Editing a nanobody against the addiction module toxin RelE

The target is the addiction module toxin RelE from the Patescibacteria group: MANSPKLNFVFSIEFKKILEKMAKKDKLGLKKIEDQIYKIISNPLVGKPLRNVMKNYRRVHIGHFVLVYKIENKEITFADYDHHDRIYKKYSFI

The starting nanobody, numbered sequentially along the chain, is: EVQLVESGGRLVRTGGSLRLSCAASGDTLLILIIGWFRQAPGKEREVVAEILYGGGGTWHADFVKGRFTISRDNAKNTVYLQMNSLKPEDTAVYYCAASKLSSRRGEYDHWGQGTQVTVSS

Modelled complex:
Amino acid sequence: MANSPKLNFVFSIEFKKILEKMAKKDKLGLKKIEDQIYKIISNPLVGKPLRNVMKNYRRVHIGHFVLVYKIENKEITFADYDHHDRIYKKYSFI
Amino acid sequence: EVQLVESGGRLVRTGGSLRLSCAASGDTLLILIIGWFRQAPGKEREVVAEILYGGGGTWHADFVKGRFTISRDNAKNTVYLQMNSLKPEDTAVYYCAASKLSSRRGEYDHWGQGTQVTVSS
């Protein structure tokens, strides 16, 4: 019954909400995110560290937006997507 | 809604080869993973292989490693399972399934009807 994928990634609750909203209002942006998700799952180190003190968090830019993910225990968590100004402000201290 | 249709299952001899197809249609946006599963009579369904629908990543179960290869033709929205060196224990109904963004917790919740593969001695 529990037919969960063997490819080891998850979406955070917050990230799923962002994608659901985009599915209604910005399908082109959603396609760009989907393309980056495939690249990240194939090579998790393709993004750069979000900050030195956030060792497990990485990011890629999609235009003026930033897709944030983290890698822990061989699991990739897609965590956030927003304009780069808001992302770097949100993650300025940890 | 997404529809998945498997094809290509048939009777083959031990040592033979076969390619299964899984055609996806309908609302295919945000299909993230396609998986091939199989179920033999009296056994639980088991995952055989998975592929990232957009490309770049695959996974194969140990019991088929070196014999089966999952692949995708982006132009046709079709995922394949190439099955080589077939054995009688590979006899089963083979299903393709999709995990979409809308799937709860990344589960496979879109399934095809299955295609029968029978491997004779």

Every structure and binding outcome here is a computed prediction, and none has been measured.

The first design combines Leu52Phe in the binder's CDR2 with Ser99Arg and Arg104Glu in CDR3. The starting nanobody has no reliable placement on the target, so the old residues have no contacts to describe. The mutant is predicted to be about affinity-neutral. Its placement is also uncertain, and the starting sequence remains the parent.

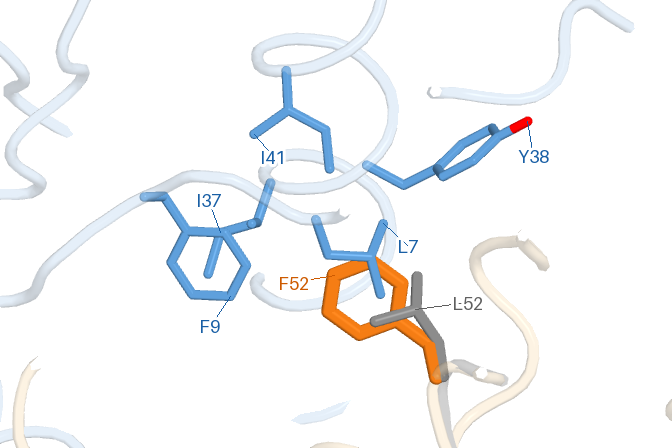
Leu52Phe near target Phe9, Ile37 and Tyr38, with the old binder laid onto the new pose, the old side chain gray, the new one orange and target residues blue. In every panel, a dashed line is a polar contact in that particular model; the text goes by what most predictions agree on, which may be fewer bonds.

The next design takes Leu52Phe with Gly54Leu in CDR2 and Gly106Asn in CDR3, again with no earlier contacts to go on. The predicted verdict on binding is a large improvement, and this becomes the parent. Phe52 lies against target Glu34, Ile37, Tyr38 and Ile41. Leu54 meets target Lys27, Leu30, Lys31 and Glu34, with a backbone hydrogen bond to Glu34, while Asn106 rests on target Pro5 and Phe9. Hydrophobic bulk probably anchors CDR2 along the target helix, but no single edit can take the credit.

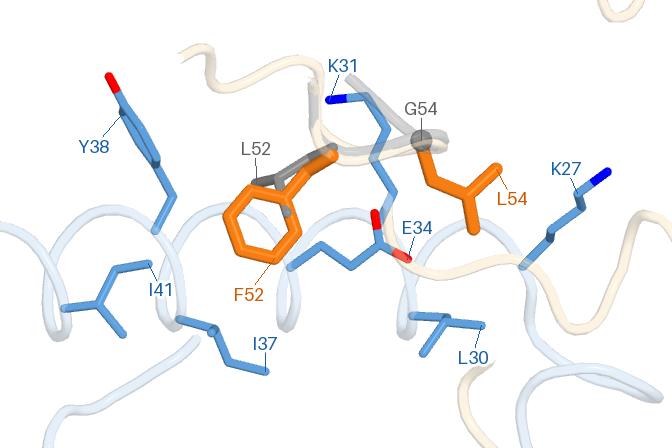
Leu52Phe and Gly54Leu near target Leu30, Glu34, Ile37 and Tyr38, with the old binder laid onto the new pose.

Arg104Glu reverses a CDR3 charge that only grazes target Phe11, Ile13 and Lys16. The variant is predicted to associate more readily than the parent, and the edit is kept. Glu104 itself just brushes target Val10 and Lys16, but the pose shifts. Binder Glu50 gains a salt bridge to target Lys6 and a hydrogen bond to Tyr38, and Phe52 reaches target Phe11. In exchange, Glu50 leaves target Pro5, and binder Leu32 leaves target Phe9 and Glu34. Relieving repulsion near Lys16 may allow this reseating.

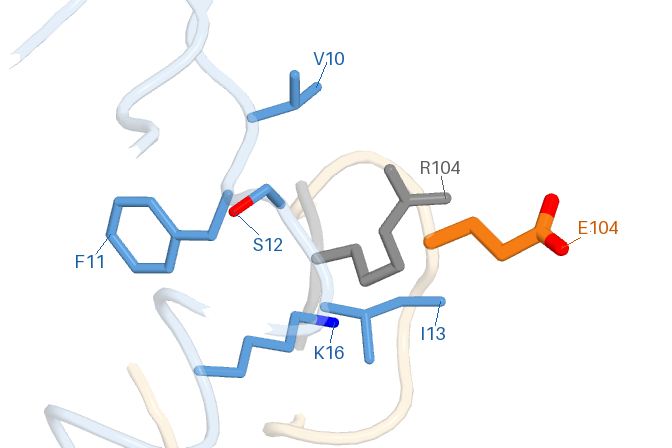
Arg104Glu with target Val10, Phe11, Ile13 and Lys16.

Tyr53Arg and Gly55Ala in CDR2 come together with Leu101Asn in CDR3. Tyr53 has no consistent partner, while the backbones of Gly55 and Leu101 hydrogen-bond to target Glu34 and Lys16, respectively. The mutant is expected to bind far less avidly than the parent. Ala55 keeps its bond and meets target Leu30 and Lys31, but neither Arg53 nor Asn101 holds a contact. The pose moves, breaking binder Arg105's salt bridge to target Glu75 and Asn106's hydrogen bond to the target Phe9 backbone. This design alone cannot apportion the blame.

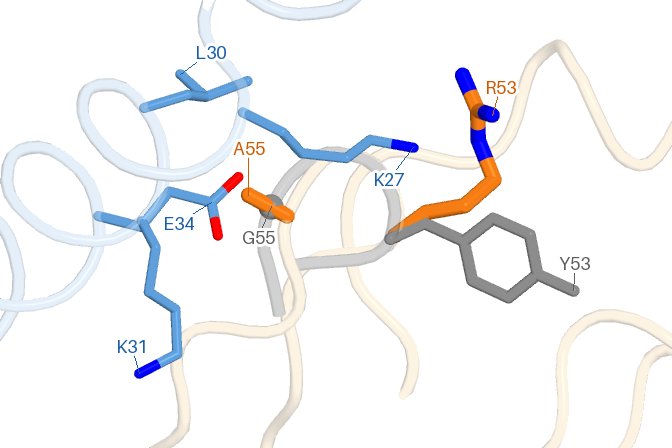
Gly55Ala and Tyr53Arg with target Lys27, Leu30, Lys31 and Glu34.

Gly55Ala by itself adds a methyl group where the binder backbone bonds to target Glu34. In the prediction it greatly weakens binding, so it could account for the previous loss. Ala55 again keeps the bond and touches target Leu30 and Lys31. Elsewhere, Glu50 loses its hydrogen bond to target Tyr38, Phe52 its packing on target Phe9, and Arg105 its packing on target Val10. In this pose the loop probably depends on glycine's small size or backbone freedom.

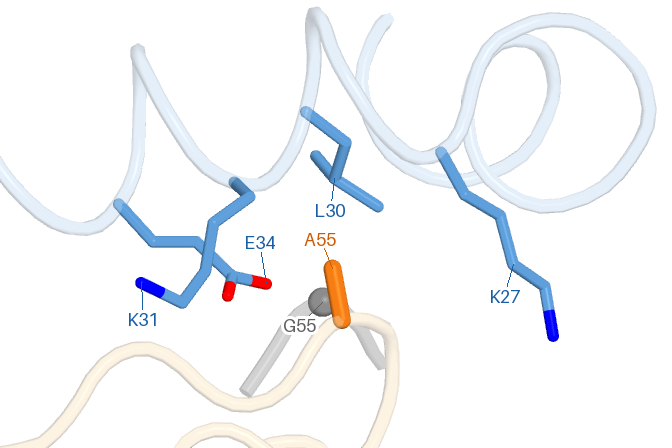
Gly55Ala with target Lys27, Leu30, Lys31 and Glu34.

Thr58Pro replaces a CDR2 residue in glancing contact with target Asp35 and Tyr38. The prediction classes it as strongly affinity-reducing. Pro58 only skims Tyr38, and the binder shifts. Leu32, Glu50 and Leu54 pick up target Phe9, Pro5 and Glu34, respectively, but Glu50 loses its polar links to target Lys6 and Tyr38, and Phe52 loses target Phe11. Proline's ring restricts the backbone and may reshape CDR2.

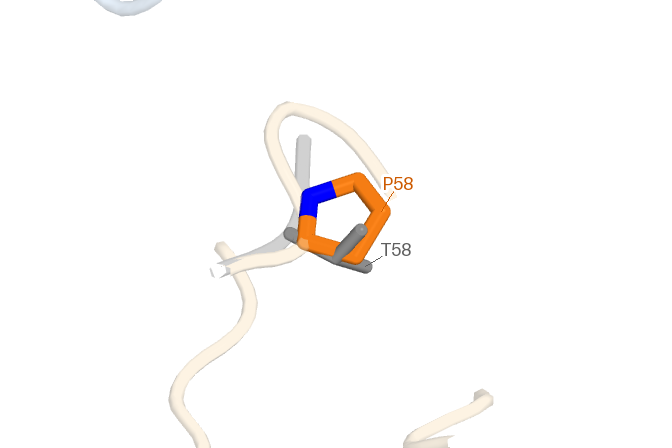
Thr58Pro, with the old binder laid onto the new pose and no target residue near enough to draw.

Leu29Ser makes a small polar residue of a CDR1 leucine that has no lasting contact with the target. Predicted binding comes out improved, and Ser29 joins the parent. The serine has no steady partner either, so the contacts do not explain the gain. An indirect effect on the shape of CDR1 is possible.

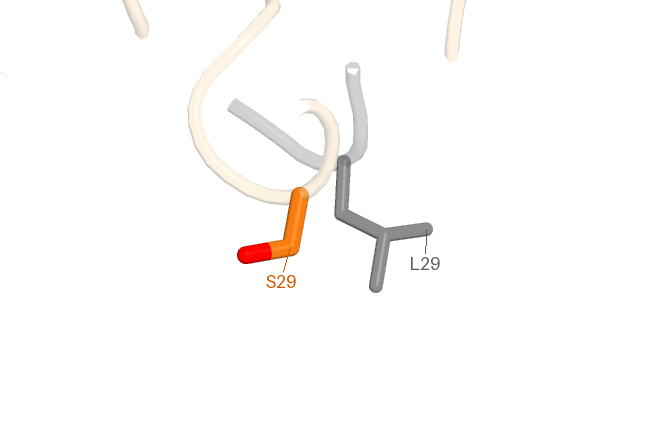
Leu29Ser, with no target residue near enough to draw.

Thr58Pro is now made on the Ser29 parent, where the threonine still brushes target Asp35 and Tyr38. The variant is modelled as associating far less readily. The Pro58 backbone hydrogen-bonds to Tyr38, and in the shifted pose binder Leu30, Leu32 and Ile33 gain packing. Yet Glu50 comes away from target Tyr38, and Phe52 from target Phe11. Both proline designs disturb these pairs, which suggests they matter more than the contacts gained.

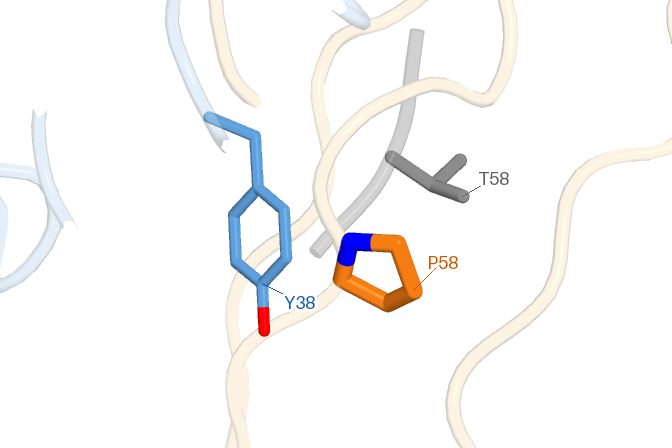
Thr58Pro with target Tyr38.

Leu54Gly restores the starting glycine, removing a CDR2 side chain that in this parent sits on target Leu19 and Ala23. The edit sharply weakens computed binding. Gly54 scarcely reaches target Glu34, binder Gly57 loses its backbone bond to that glutamate, and Glu50 and Phe52 lose packing on target Tyr38 and Phe11, respectively. New packing by binder Leu101 and Asn106 does not compensate. The leucine probably pins the loop to a hydrophobic patch.

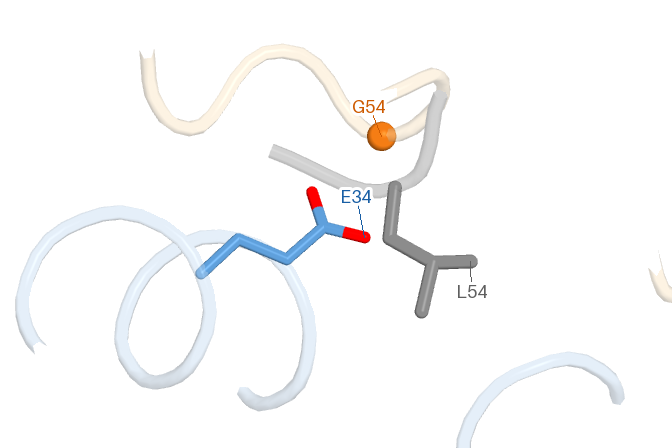
Leu54Gly near target Glu34, with the old binder laid onto the new pose.

Ser103Asn enlarges a CDR3 residue whose backbone hydrogen-bonds to target Lys16. The mutant is expected to bind less avidly than the parent. Asn103 makes the same bond, so the contacts offer no explanation for the decline.

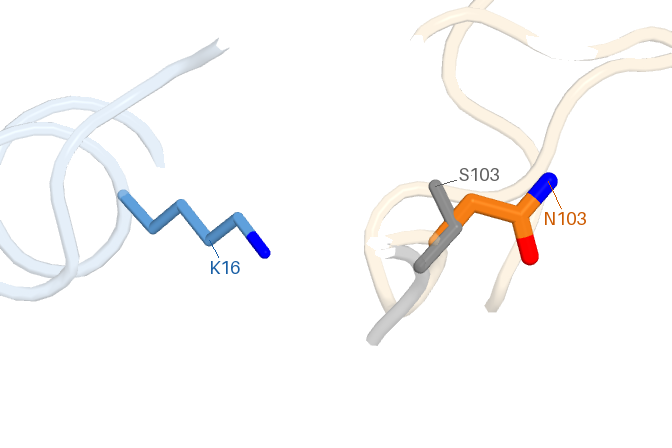
Ser103Asn with target Lys16.

Another design combines Gly55Ala with Ser99Arg and Arg105Glu in CDR3. Gly55 bonds to target Glu34, Ser99 has no regular partner, and Arg105 lies on target Val10 while pairing with Glu75. The combination is predicted to be roughly affinity-neutral, and the parent stays. Ala55 keeps its bond and now nestles against target Glu34 and Asp35. Arg99 packs against target Phe9 and bonds to its backbone, while Glu105 retains Val10 but puts a negative charge beside Glu75. The pose shifts, giving Glu50 a bond to the target Leu7 backbone in place of Tyr38 and taking Phe52 off target Phe11. Arg99 or the new seating may offset the cost of Ala55, though neither is isolated.

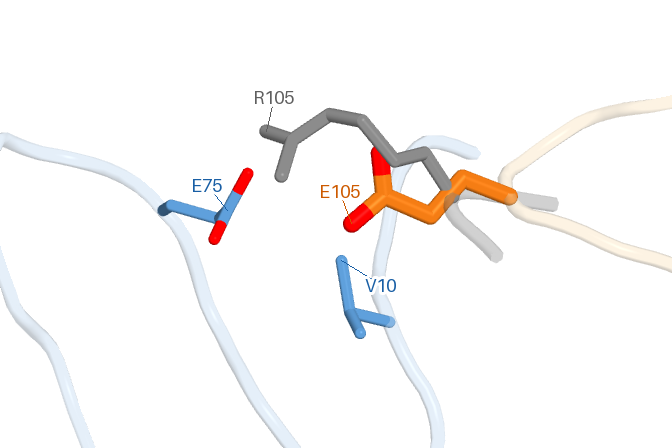
Arg105Glu with target Val10 and Glu75.

Gly55Ala and Ser99Arg next appear with Thr58Pro, changing the glycine bonded to target Glu34, the unengaged serine and the threonine skimming target Asp35 and Tyr38. The computed verdict is that binding worsens. Ala55 and Arg99 repeat their contacts from the previous design, and Pro58 rests on Tyr38 with a backbone bond to it. Again the pose moves, parting Glu50 from target Tyr38 and Phe52 from target Phe11. The loss is smaller than with Ala55 or Pro58 alone, which fits some compensation by Arg99 without proving it.

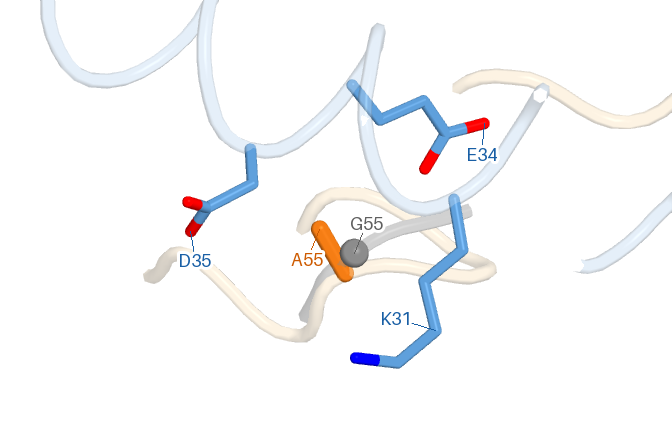
Gly55Ala near target Lys31, Glu34 and Asp35, with the old binder laid onto the new pose.

Gly57Ala alters another CDR2 glycine whose backbone bonds to target Glu34. The variant is predicted to associate about as readily as the parent and is not carried forward. Ala57 preserves the bond and adds packing on target Glu34, Asp35 and Tyr38, while binder Ile33 and Glu50 lose packing on target Phe9 and Tyr38, respectively. There seems to be room for a methyl here, with gains and losses cancelling.

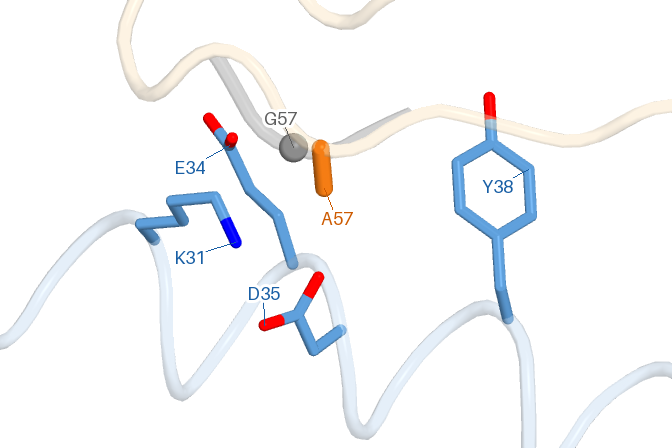
Gly57Ala with target Lys31, Glu34, Asp35 and Tyr38.

Ile33Tyr puts an aromatic ring in CDR1 where the isoleucine leans on target Phe9. The mutant is expected to bind much less avidly than the parent. Tyr33 still contacts Phe9, so the contacts leave the drop unexplained. A longer, flatter side chain with a hydroxyl may simply fit less well.

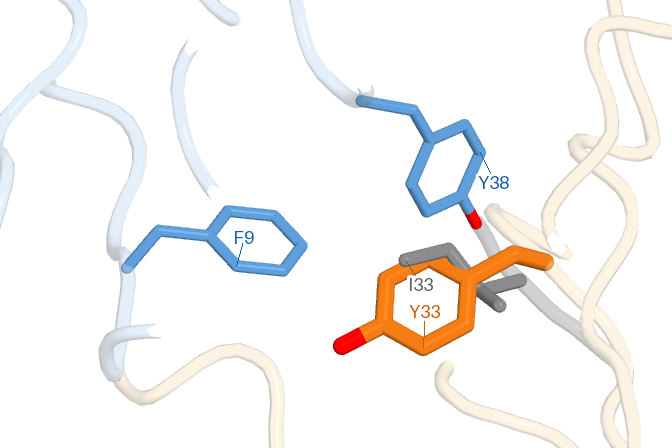
Ile33Tyr with target Phe9 and Tyr38.

Arg105Phe replaces the CDR3 arginine that covers target Val10 and forms a salt bridge with Glu75. It greatly weakens predicted binding. Phe105 makes only marginal contact with target Asn8, Phe9, Val10 and Glu75. Binder Ser103 loses its bond to target Lys16, and binder Ile33 and Glu50 lose packing. Since the Glu105 design kept Val10 and held level, albeit with other edits, the lost packing of a flexible side chain may matter alongside the lost charge.

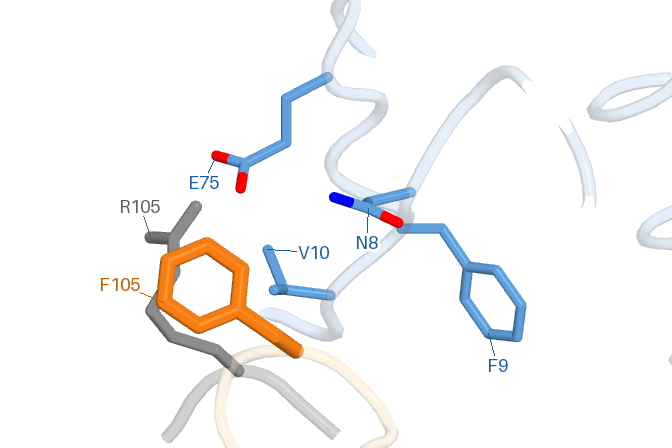
Arg105Phe with target Asn8, Phe9, Val10 and Glu75.

Phe52Val shrinks the CDR2 residue seated among target Phe11, Glu34, Ile37 and Tyr38. The prediction classes it as strongly affinity-reducing. The binder can no longer be placed reliably, so there are no new contacts to read. Valine is probably too short to bridge the target's strand and helix as the ring does.

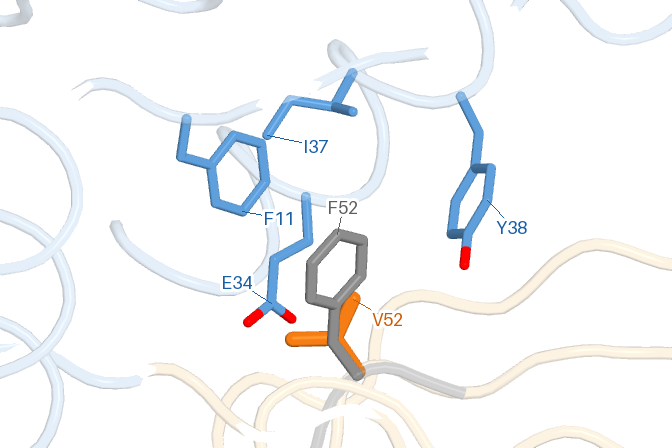
Phe52Val among target Phe11, Glu34, Ile37 and Tyr38, with the variant laid onto the parent's pose.

Gly55Tyr introduces a large aromatic side chain at the glycine bonded to target Glu34. Modelled binding comes out far worse. No dependable pose emerges, plausibly because the ring cannot be accommodated where CDR2 runs close to the helix.

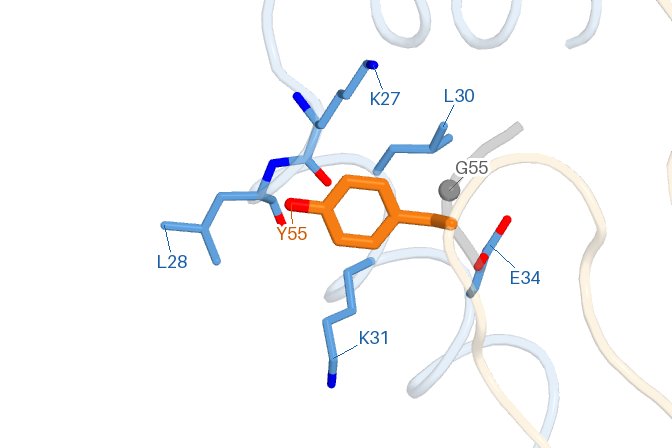
Gly55Tyr with target Lys27, Leu30, Lys31 and Glu34.

Gly55Asp places a short acidic side chain at the same backbone contact with target Glu34. The variant is predicted to associate far less readily than the parent, and its position is uncertain. Repulsion from Glu34 could contribute, but uncharged replacements also suffer, so losing glycine is the likelier common cause.

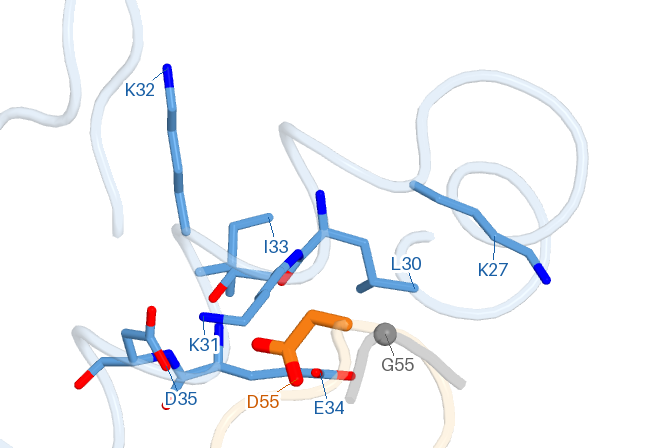
Gly55Asp near target Lys31, Glu34 and Asp35, with the variant laid onto the parent's pose.

Gly55Leu gives this partner of target Glu34 a branched hydrophobic side chain. It greatly weakens computed binding and leaves the binder without a settled pose. With alanine, tyrosine, aspartate and leucine all costly as single edits, the constraint appears to be space or backbone geometry.

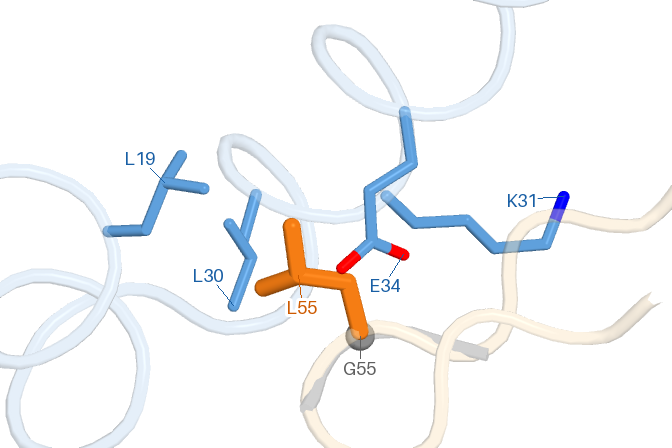
Gly55Leu near target Leu19, Leu30, Lys31 and Glu34, with the variant laid onto the parent's pose.

The best design overall carries Leu29Ser, Leu52Phe, Gly54Leu, Arg104Glu and Gly106Asn. It is predicted to bind far better than the starting nanobody, through a confidently modelled interface.

Its sequence is: EVQLVESGGRLVRTGGSLRLSCAASGDTSLILIIGWFRQAPGKEREVVAEIFYLGGGTWHADFVKGRFTISRDNAKNTVYLQMNSLKPEDTAVYYCAASKLSSERNEYDHWGQGTQVTVSS

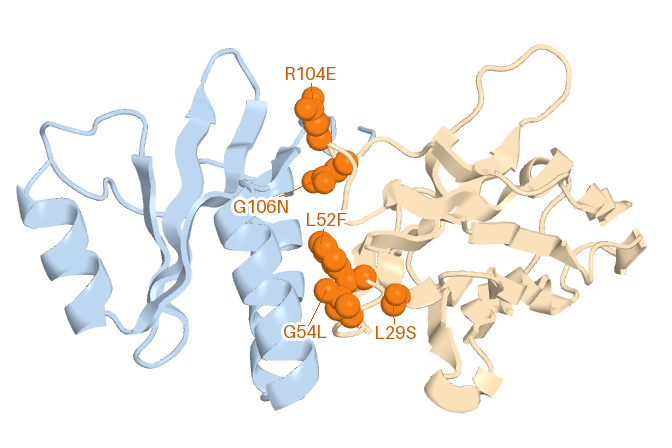
The whole final complex, with the target pale blue, the binder pale orange and side chains that differ from the start as orange spheres.

Against this target, the predictions favor a CDR2 with hydrophobic anchors beside a run of glycines. Position 52 suits an aromatic ring spanning target Phe11, Glu34, Ile37 and Tyr38, and position 54 a leucine on target Leu19 and Ala23. The backbones of Gly55, Gly56 and Gly57 then hydrogen-bond to target Glu34. Binder Glu50 and Trp59 both engage target Lys6 and Tyr38, though neither is tested by an edit.

In CDR1, aliphatic Leu32 and Ile33 cover target Phe11 and Phe9, and serine is favored over leucine at 29 for unclear reasons. In CDR3, the backbones of Leu101 and Ser103 hold target Lys16, with glutamate preferred to arginine at nearby position 104. Arg105 supplies reach and positive charge for target Val10 and Glu75, and Asn106 bonds to the target Phe9 backbone.

The predictions argue against a side chain at binder position 55, proline at 58, smaller residues at 52 or 54, tyrosine at 33, asparagine at 103 and phenylalanine at 105, while alanine at 57 is merely tolerated. They favor keeping Glu50 on target Tyr38 and Phe52 on target Phe11, since no design that trades those contacts for others comes out ahead.